Engineer: The site on this target, a YCII-related domain-containing protein from Pseudomonadota, mixes helices, loops and an exposed strand, with greasy side chains beside charged ones. How does a nanobody cover the former while satisfying the latter?

The target sequence is MLYAVLFTDNLQSASARGRLMPEHLAFLHAHREHIQAAGPLLETSNEQSAGGLWLVEADSADRVLQLVHDDPFWPSGLRESFRILQWRQVFVRDSNGSIA

The starting nanobody is QVQLVESGGGLVQAGGSLRLSCTASGRDISNYDMAWFRQAPGKEREFLATVYGSDGGKYYMDSVKGRFTISRDKGKNTVYLQMDSLKPEDTAVYYCTATLMTTTARRYWGQGTQVTVSS

Predicted complex (target, then binder):
Amino acid sequence: MLYAVLFTDNLQSASARGRLMPEHLAFLHAHREHIQAAGPLLETSNEQSAGGLWLVEADSADRVLQLVHDDPFWPSGLRESFRILQWRQVFVRDSNGSIA
Amino acid sequence: QVQLVESGGGLVQAGGSLRLSCTASGRDISNYDMAWFRQAPGKEREFLATVYGSDGGKYYMDSVKGRFTISRDKGKNTVYLQMDSLKPEDTAVYYCTATLMTTTARRYWGQGTQVTVSS
Repeated sequence: MLYAVLFTDNLQSASARGRLMPEHLAFLHAHREHIQAAGPLLETSNEQSAGGLWLVEADSADRVLQLVHDDPFWPSGLRESFRILQWRQVFVRDSNGSIA
Repeated sequence: QVQLVESGGGLVQAGGSLRLSCTASGRDISNYDMAWFRQAPGKEREFLATVYGSDGGKYYMDSVKGRFTISRDKGKNTVYLQMDSLKPEDTAVYYCTATLMTTTARRYWGQGTQVTVSS
């Protein structure tokens, strides 16, 4: 199943992102069989931080929660809140038409 | 819907001890992850210690390990931070947090309590 995780961040801990980035990237890489994409969200008007988004392939929401809990960005207090949502893709554009 | 109130801060001499308390209202926090942070003037908020709601496990930052002890009293809906061997660099506003780790989660923060360590 595919999940989206929407994060909000703690503005009082903004520098923690840069300090913890190496550990965070190592965590993402170690779990790349589940974490399909991850990155910051930015406000379109001024490019200020607006949290983060993960796309996660997992067998359950509890598995996704475990990944959120284990990410260094969580115990550091950088993440203020999160929502784990199942994403049912209705449309995905094919990048090319491969022929079998 | 969870309100947290820190207390026990104050002025203490270097080498002294203080015990901070964080009492919750609105919800039973037995299953919440509870943590302490601090913020010194002109600095960002710093994580110190946590006690996990799942198993009561504890984790400390190296800067406070061996000097600070986090604990929980479920009967009083309260978490504590025992601070020993205090140093002037421990001077800060101390905050407690509570989080129930579910698929929709947010941190709840207290208002903070001031700790001042004089040399």

Analyst: All talk of binding here rests on predicted interfaces, so structures and outcomes alike are computed, not measured. Numbering is sequential along each chain. Initially, the binder's CDR3 pairs with the target strand from E80 to I84, its CDR1 and CDR2 meet target H69, and its framework touches target Q12, S15 and S76.

Engineer: How does a candidate with T104I, R106K and R107S in CDR3 fare?

Analyst: It is a large predicted loss, with no reliable placement on the target. Originally, binder T104 rests against target R83, and binder R106 only grazes the strand. Binder R107 hydrogen-bonds to the backbone of target W74, R79 and E80. Losing arginine's reach is a plausible cause, but the replacements come together.

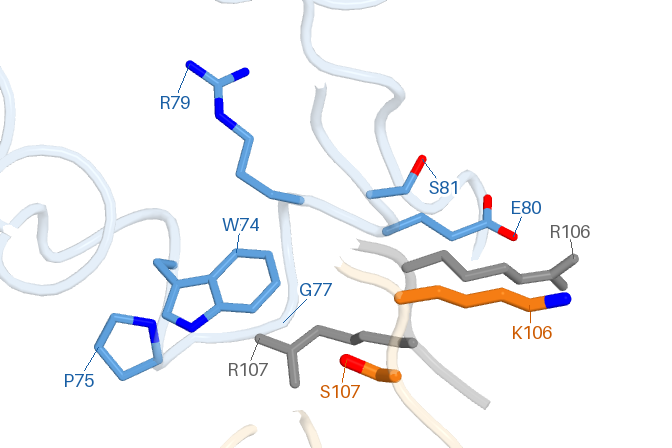
R107S and R106K near target W74, R79, E80 and S81, with old side chains gray, new ones orange and target residues blue. Each close-up shows one of several predicted models, with close polar atoms joined by dashes; some don't hold up in repeat predictions, and the text doesn't count them.

Engineer: What about T103F, also in CDR3?

Analyst: That brings a predicted gain and becomes the working design. Threonine contacts only target I84, through packing and a backbone hydrogen bond. Phenylalanine keeps both and also reaches A61, D62 and L65 on a target helix. The ring probably covers a largely nonpolar patch that threonine is too short to fill.

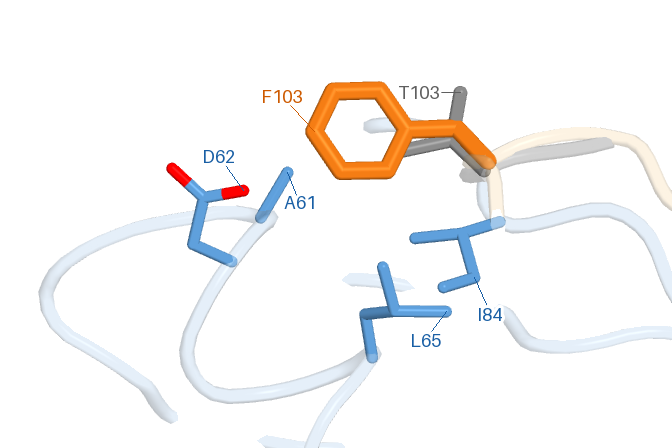
T103F with target A61, D62, L65 and I84.

Engineer: And Y52E, in CDR2?

Analyst: A predicted gain, so E52 is carried forward with F103. Tyrosine leans on target H69, whereas glutamate hydrogen-bonds to it. Histidine can donate a hydrogen bond to a carboxylate, which may explain the preference.

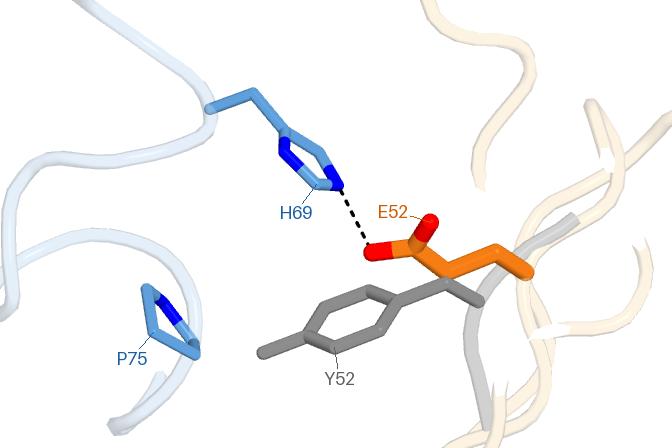
Y52E with target H69 and P75.

Engineer: What does T102M do in CDR3?

Analyst: It gives a predicted loss and is dropped. Threonine and methionine both merely brush target L65 and F82. The longer side chain finds no extra packing, and the contacts do not explain the decline.

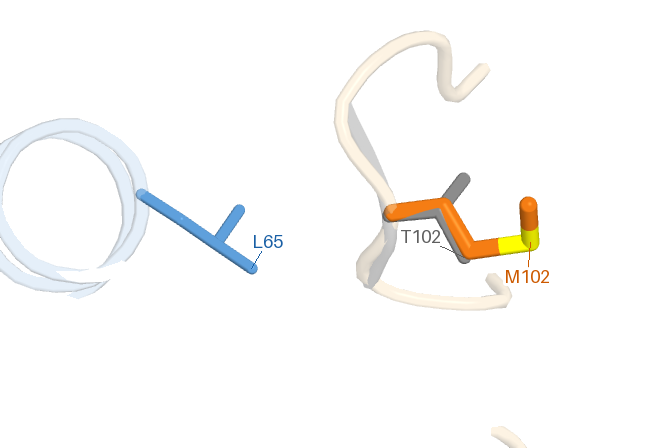
T102M with target L65.

Engineer: Suppose the replacement is T99S, earlier in that loop.

Analyst: The result is a predicted loss, so T99 stays. Serine still touches target W74, but the hydrogen bond from binder E52 to target H69 disappears. Threonine's methyl group may improve the fit against the tryptophan and steady nearby residues.

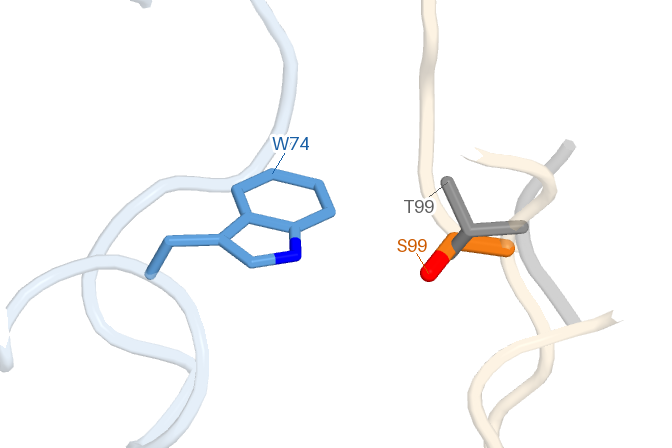
T99S with target W74.

Engineer: How about T99V, F103I and A105V together?

Analyst: This candidate suffers a large predicted loss, and its pose is too uncertain to read. In the working design, binder T99 meets target W74, binder F103 spans helix and strand, and binder A105 lies against target F82. Branched side chains might crowd the strand or miss the helix, though no replacement can be singled out.

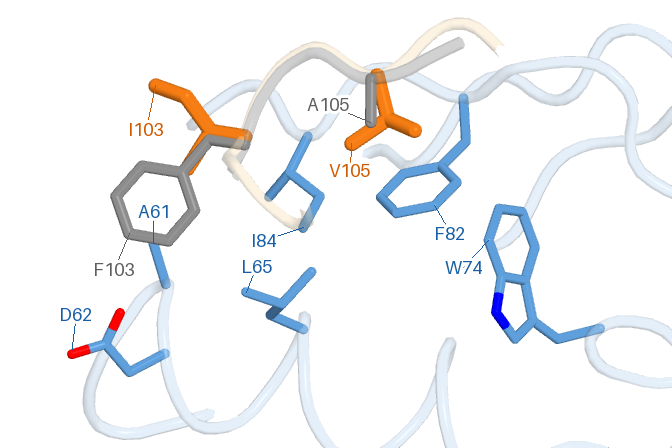
F103I and A105V with target A61, D62, L65, W74, F82 and I84.

Engineer: What happens with A105G by itself?

Analyst: A predicted loss, so alanine remains. Glycine keeps the backbone hydrogen bond to target F82 but gives up the packing against it. That suggests even a methyl group is useful here, and glycine's flexibility may also loosen the pairing.

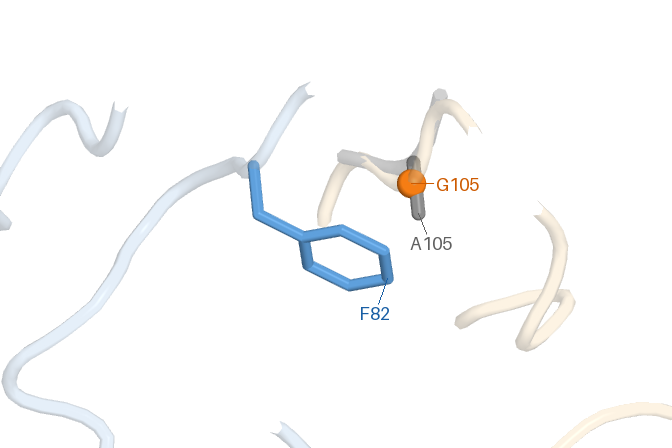
A105G with target F82.

Engineer: Take T102I, F103W and R107H as a set.

Analyst: They produce a large predicted loss, without a dependable pose. Binder T102 has little contact to lose, but binder F103 and R107 are both closely engaged. Tryptophan could be too bulky beside target L65 and I84, and histidine too short to reach the target backbone at W74 and R79. Either explanation is an inference.

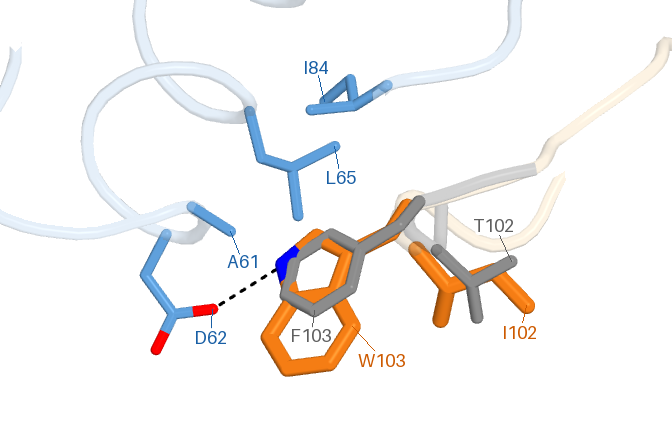
F103W and T102I with target A61, D62, L65 and I84.

Engineer: What comes of E52F and S54Y in CDR2, combined with F103V?

Analyst: The combination is a predicted loss and is set aside. Binder F52 trades the hydrogen bond to target H69 for packing on H69 and P75. Binder position 54 has no lasting contact either way. Binder V103 holds target I84 but no longer reaches A61, D62 or L65. The lost hydrogen bond and the uncovered helix may both contribute.

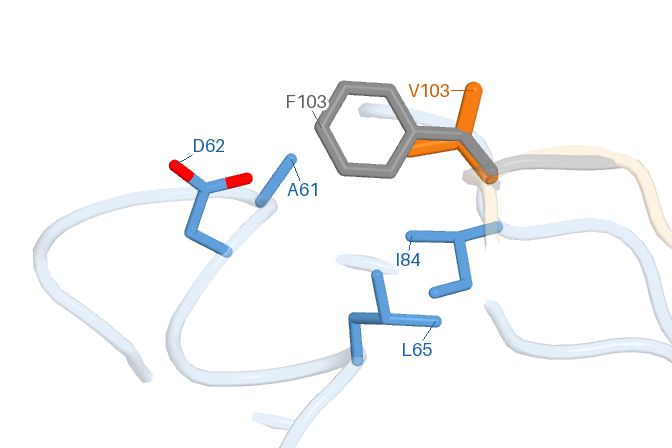
F103V with target A61, D62, L65 and I84.

Engineer: And R107L alone?

Analyst: There the predicted loss is large. Leucine keeps the backbone pairing and packing with target E80, but loses the packing on W74 and the hydrogen bonds to the W74 and R79 backbone. Binder E52 also lets go of target H69. Arginine apparently matters for its long reach and its hydrogen-bond donors, which leucine lacks, so it stays.

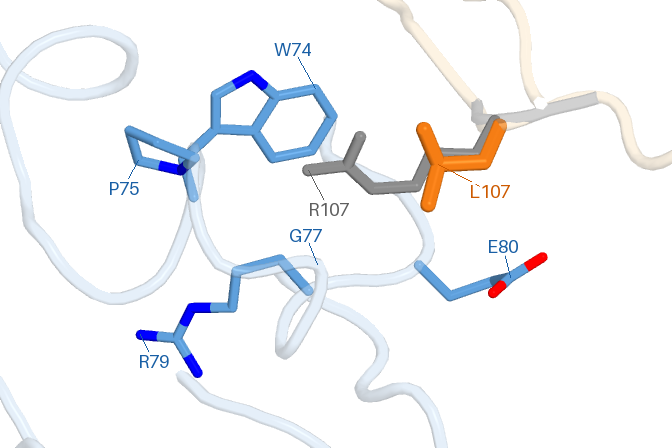
R107L with target W74, P75, G77, R79 and E80.

Engineer: What about D33E in CDR1, with T102S and T104V?

Analyst: Together they make a predicted gain, and all three enter the working design. Binder D33, hydrogen-bonded to target H69 at the start, hardly reaches it by this stage. The longer glutamate bonds to both H69 and W74. Binder S102 still skims target L65 and F82, and binder V104 packs against target R83 as threonine does.

Meanwhile, binder E52 loses its hydrogen bond to target H69, and binder M101 its contact with target L65. Glutamate's reach is a likely benefit, but the credit belongs to the set.

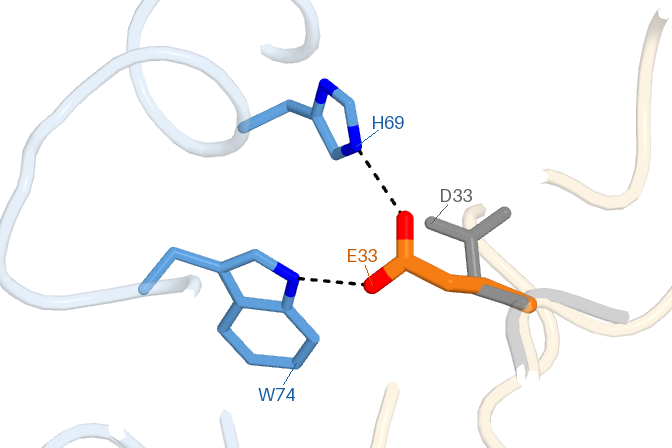
D33E with target H69 and W74.

Engineer: From there, how does E33T compare?

Analyst: It comes out as a large predicted loss. Threonine makes no sustained target contact, so glutamate's bonds to H69 and W74 vanish. Binder E52 regains its bond to target H69 and binder R106 settles against target S81, without making up the difference. This points to E33 as an important contact, and it is retained.

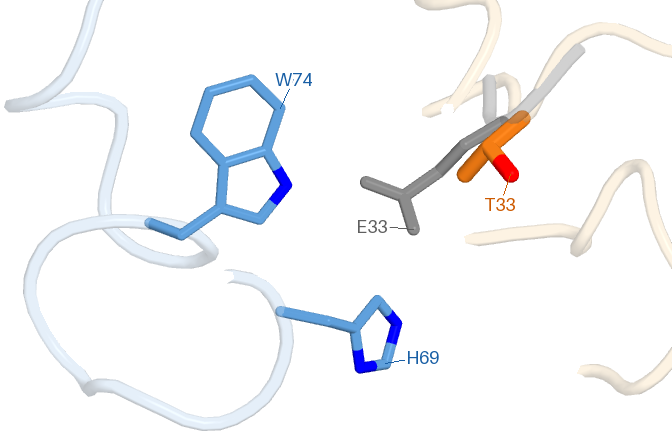
E33T with target H69 and W74.

Engineer: Does K58T, in CDR2, make a difference?

Analyst: The prediction is essentially unchanged, and the working design keeps lysine. Neither residue holds a contact with the target, which fits a position outside the interface.

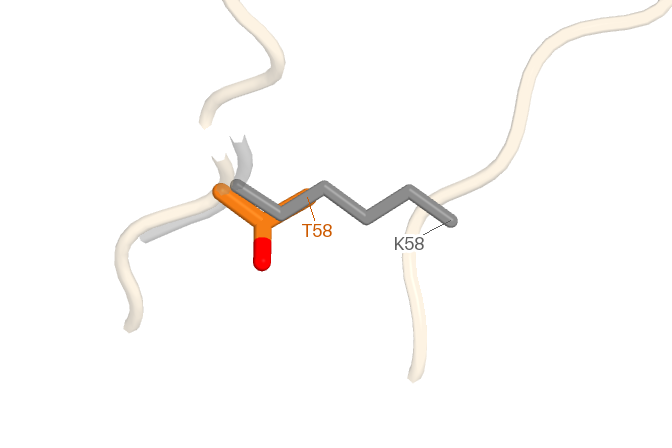
K58T, with no target residue near enough to be drawn.

Engineer: How does T99A fare?

Analyst: It registers a predicted loss and is not kept. Alanine still touches target W74, so the contacts alone do not account for it. Since serine also does worse, threonine's fuller shape probably suits the tryptophan better than a smaller side chain.

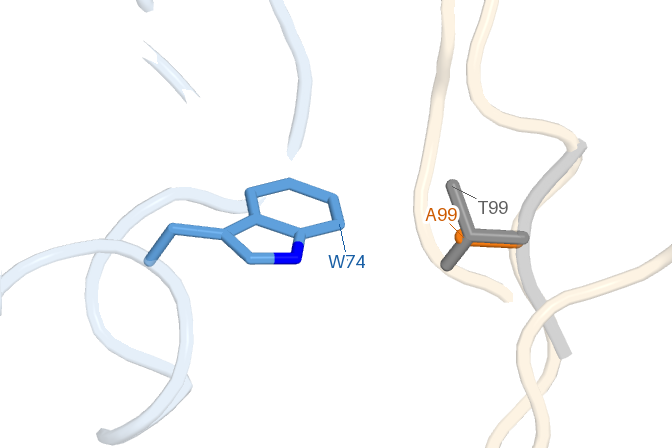
T99A with target W74.

Engineer: And E33P?

Analyst: A large predicted loss follows, with no trustworthy pose. Proline cannot reproduce glutamate's hydrogen bonds to target H69 and W74, and it may also distort the binder's backbone. Like threonine, it lacks the long acidic side chain this spot seems to favor.

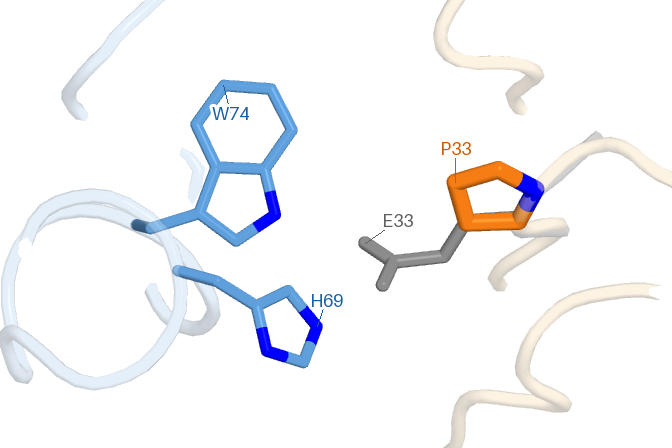
E33P laid onto the earlier design's pose, with target H69 and W74.

Engineer: What about E52K, F103L and R107N?

Analyst: That candidate shows a large predicted loss, and its placement is unresolved. It reverses the charge of binder E52, which now packs against target H69. It also removes the ring spanning target L65 and I84 and shortens the side chain reaching target W74 and R79. The shortening echoes R107L, but the effects cannot be separated.

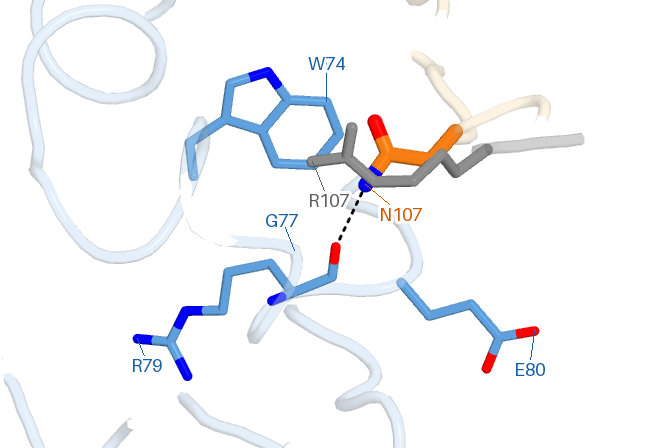
R107N with target W74, G77, R79 and E80.

Engineer: Which design comes out best overall?

Analyst: The one carrying D33E, Y52E, T102S, T103F and T104V. It is a large predicted gain over the start, with a confidently modelled interface.

Its sequence is QVQLVESGGGLVQAGGSLRLSCTASGRDISNYEMAWFRQAPGKEREFLATVEGSDGGKYYMDSVKGRFTISRDKGKNTVYLQMDSLKPEDTAVYYCTATLMSFVARRYWGQGTQVTVSS

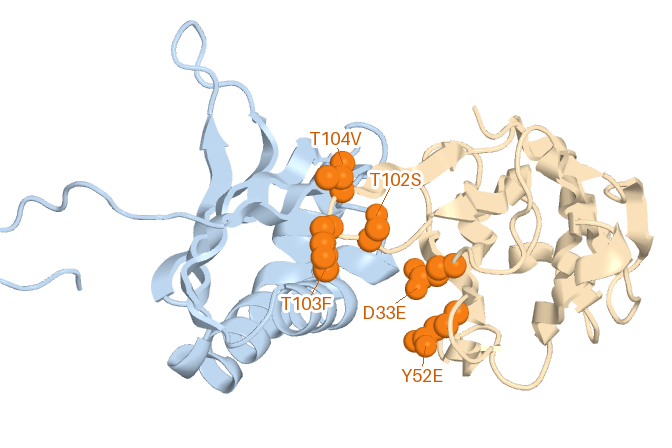
The whole final complex, with the target pale blue, the binder pale orange and side chains that differ from the start as orange spheres.

Engineer: So what does this target want from a binder?

Analyst: The predictions favor a CDR3 that pairs its backbone with target E80, F82 and I84. Along it, they favor phenylalanine at binder 103 to reach the helix around target L65, alanine at 105 against target F82, and arginine at 107 to bond with the target backbone at W74 and R79.

Around target H69 and W74, they favor glutamate at binder 33 for hydrogen bonds and threonine at 99 for packing. Glutamate beats tyrosine at binder 52, although its hydrogen bond does not persist. Binder M101 and framework residues F37, E44, R45, F47 and W109 also make contact, but are never varied.

The predictions argue against shrinking binder 99 or 105, putting threonine or proline at 33, or placing methionine at 102. They also warn against giving up R107, since every candidate without it shows a large predicted loss.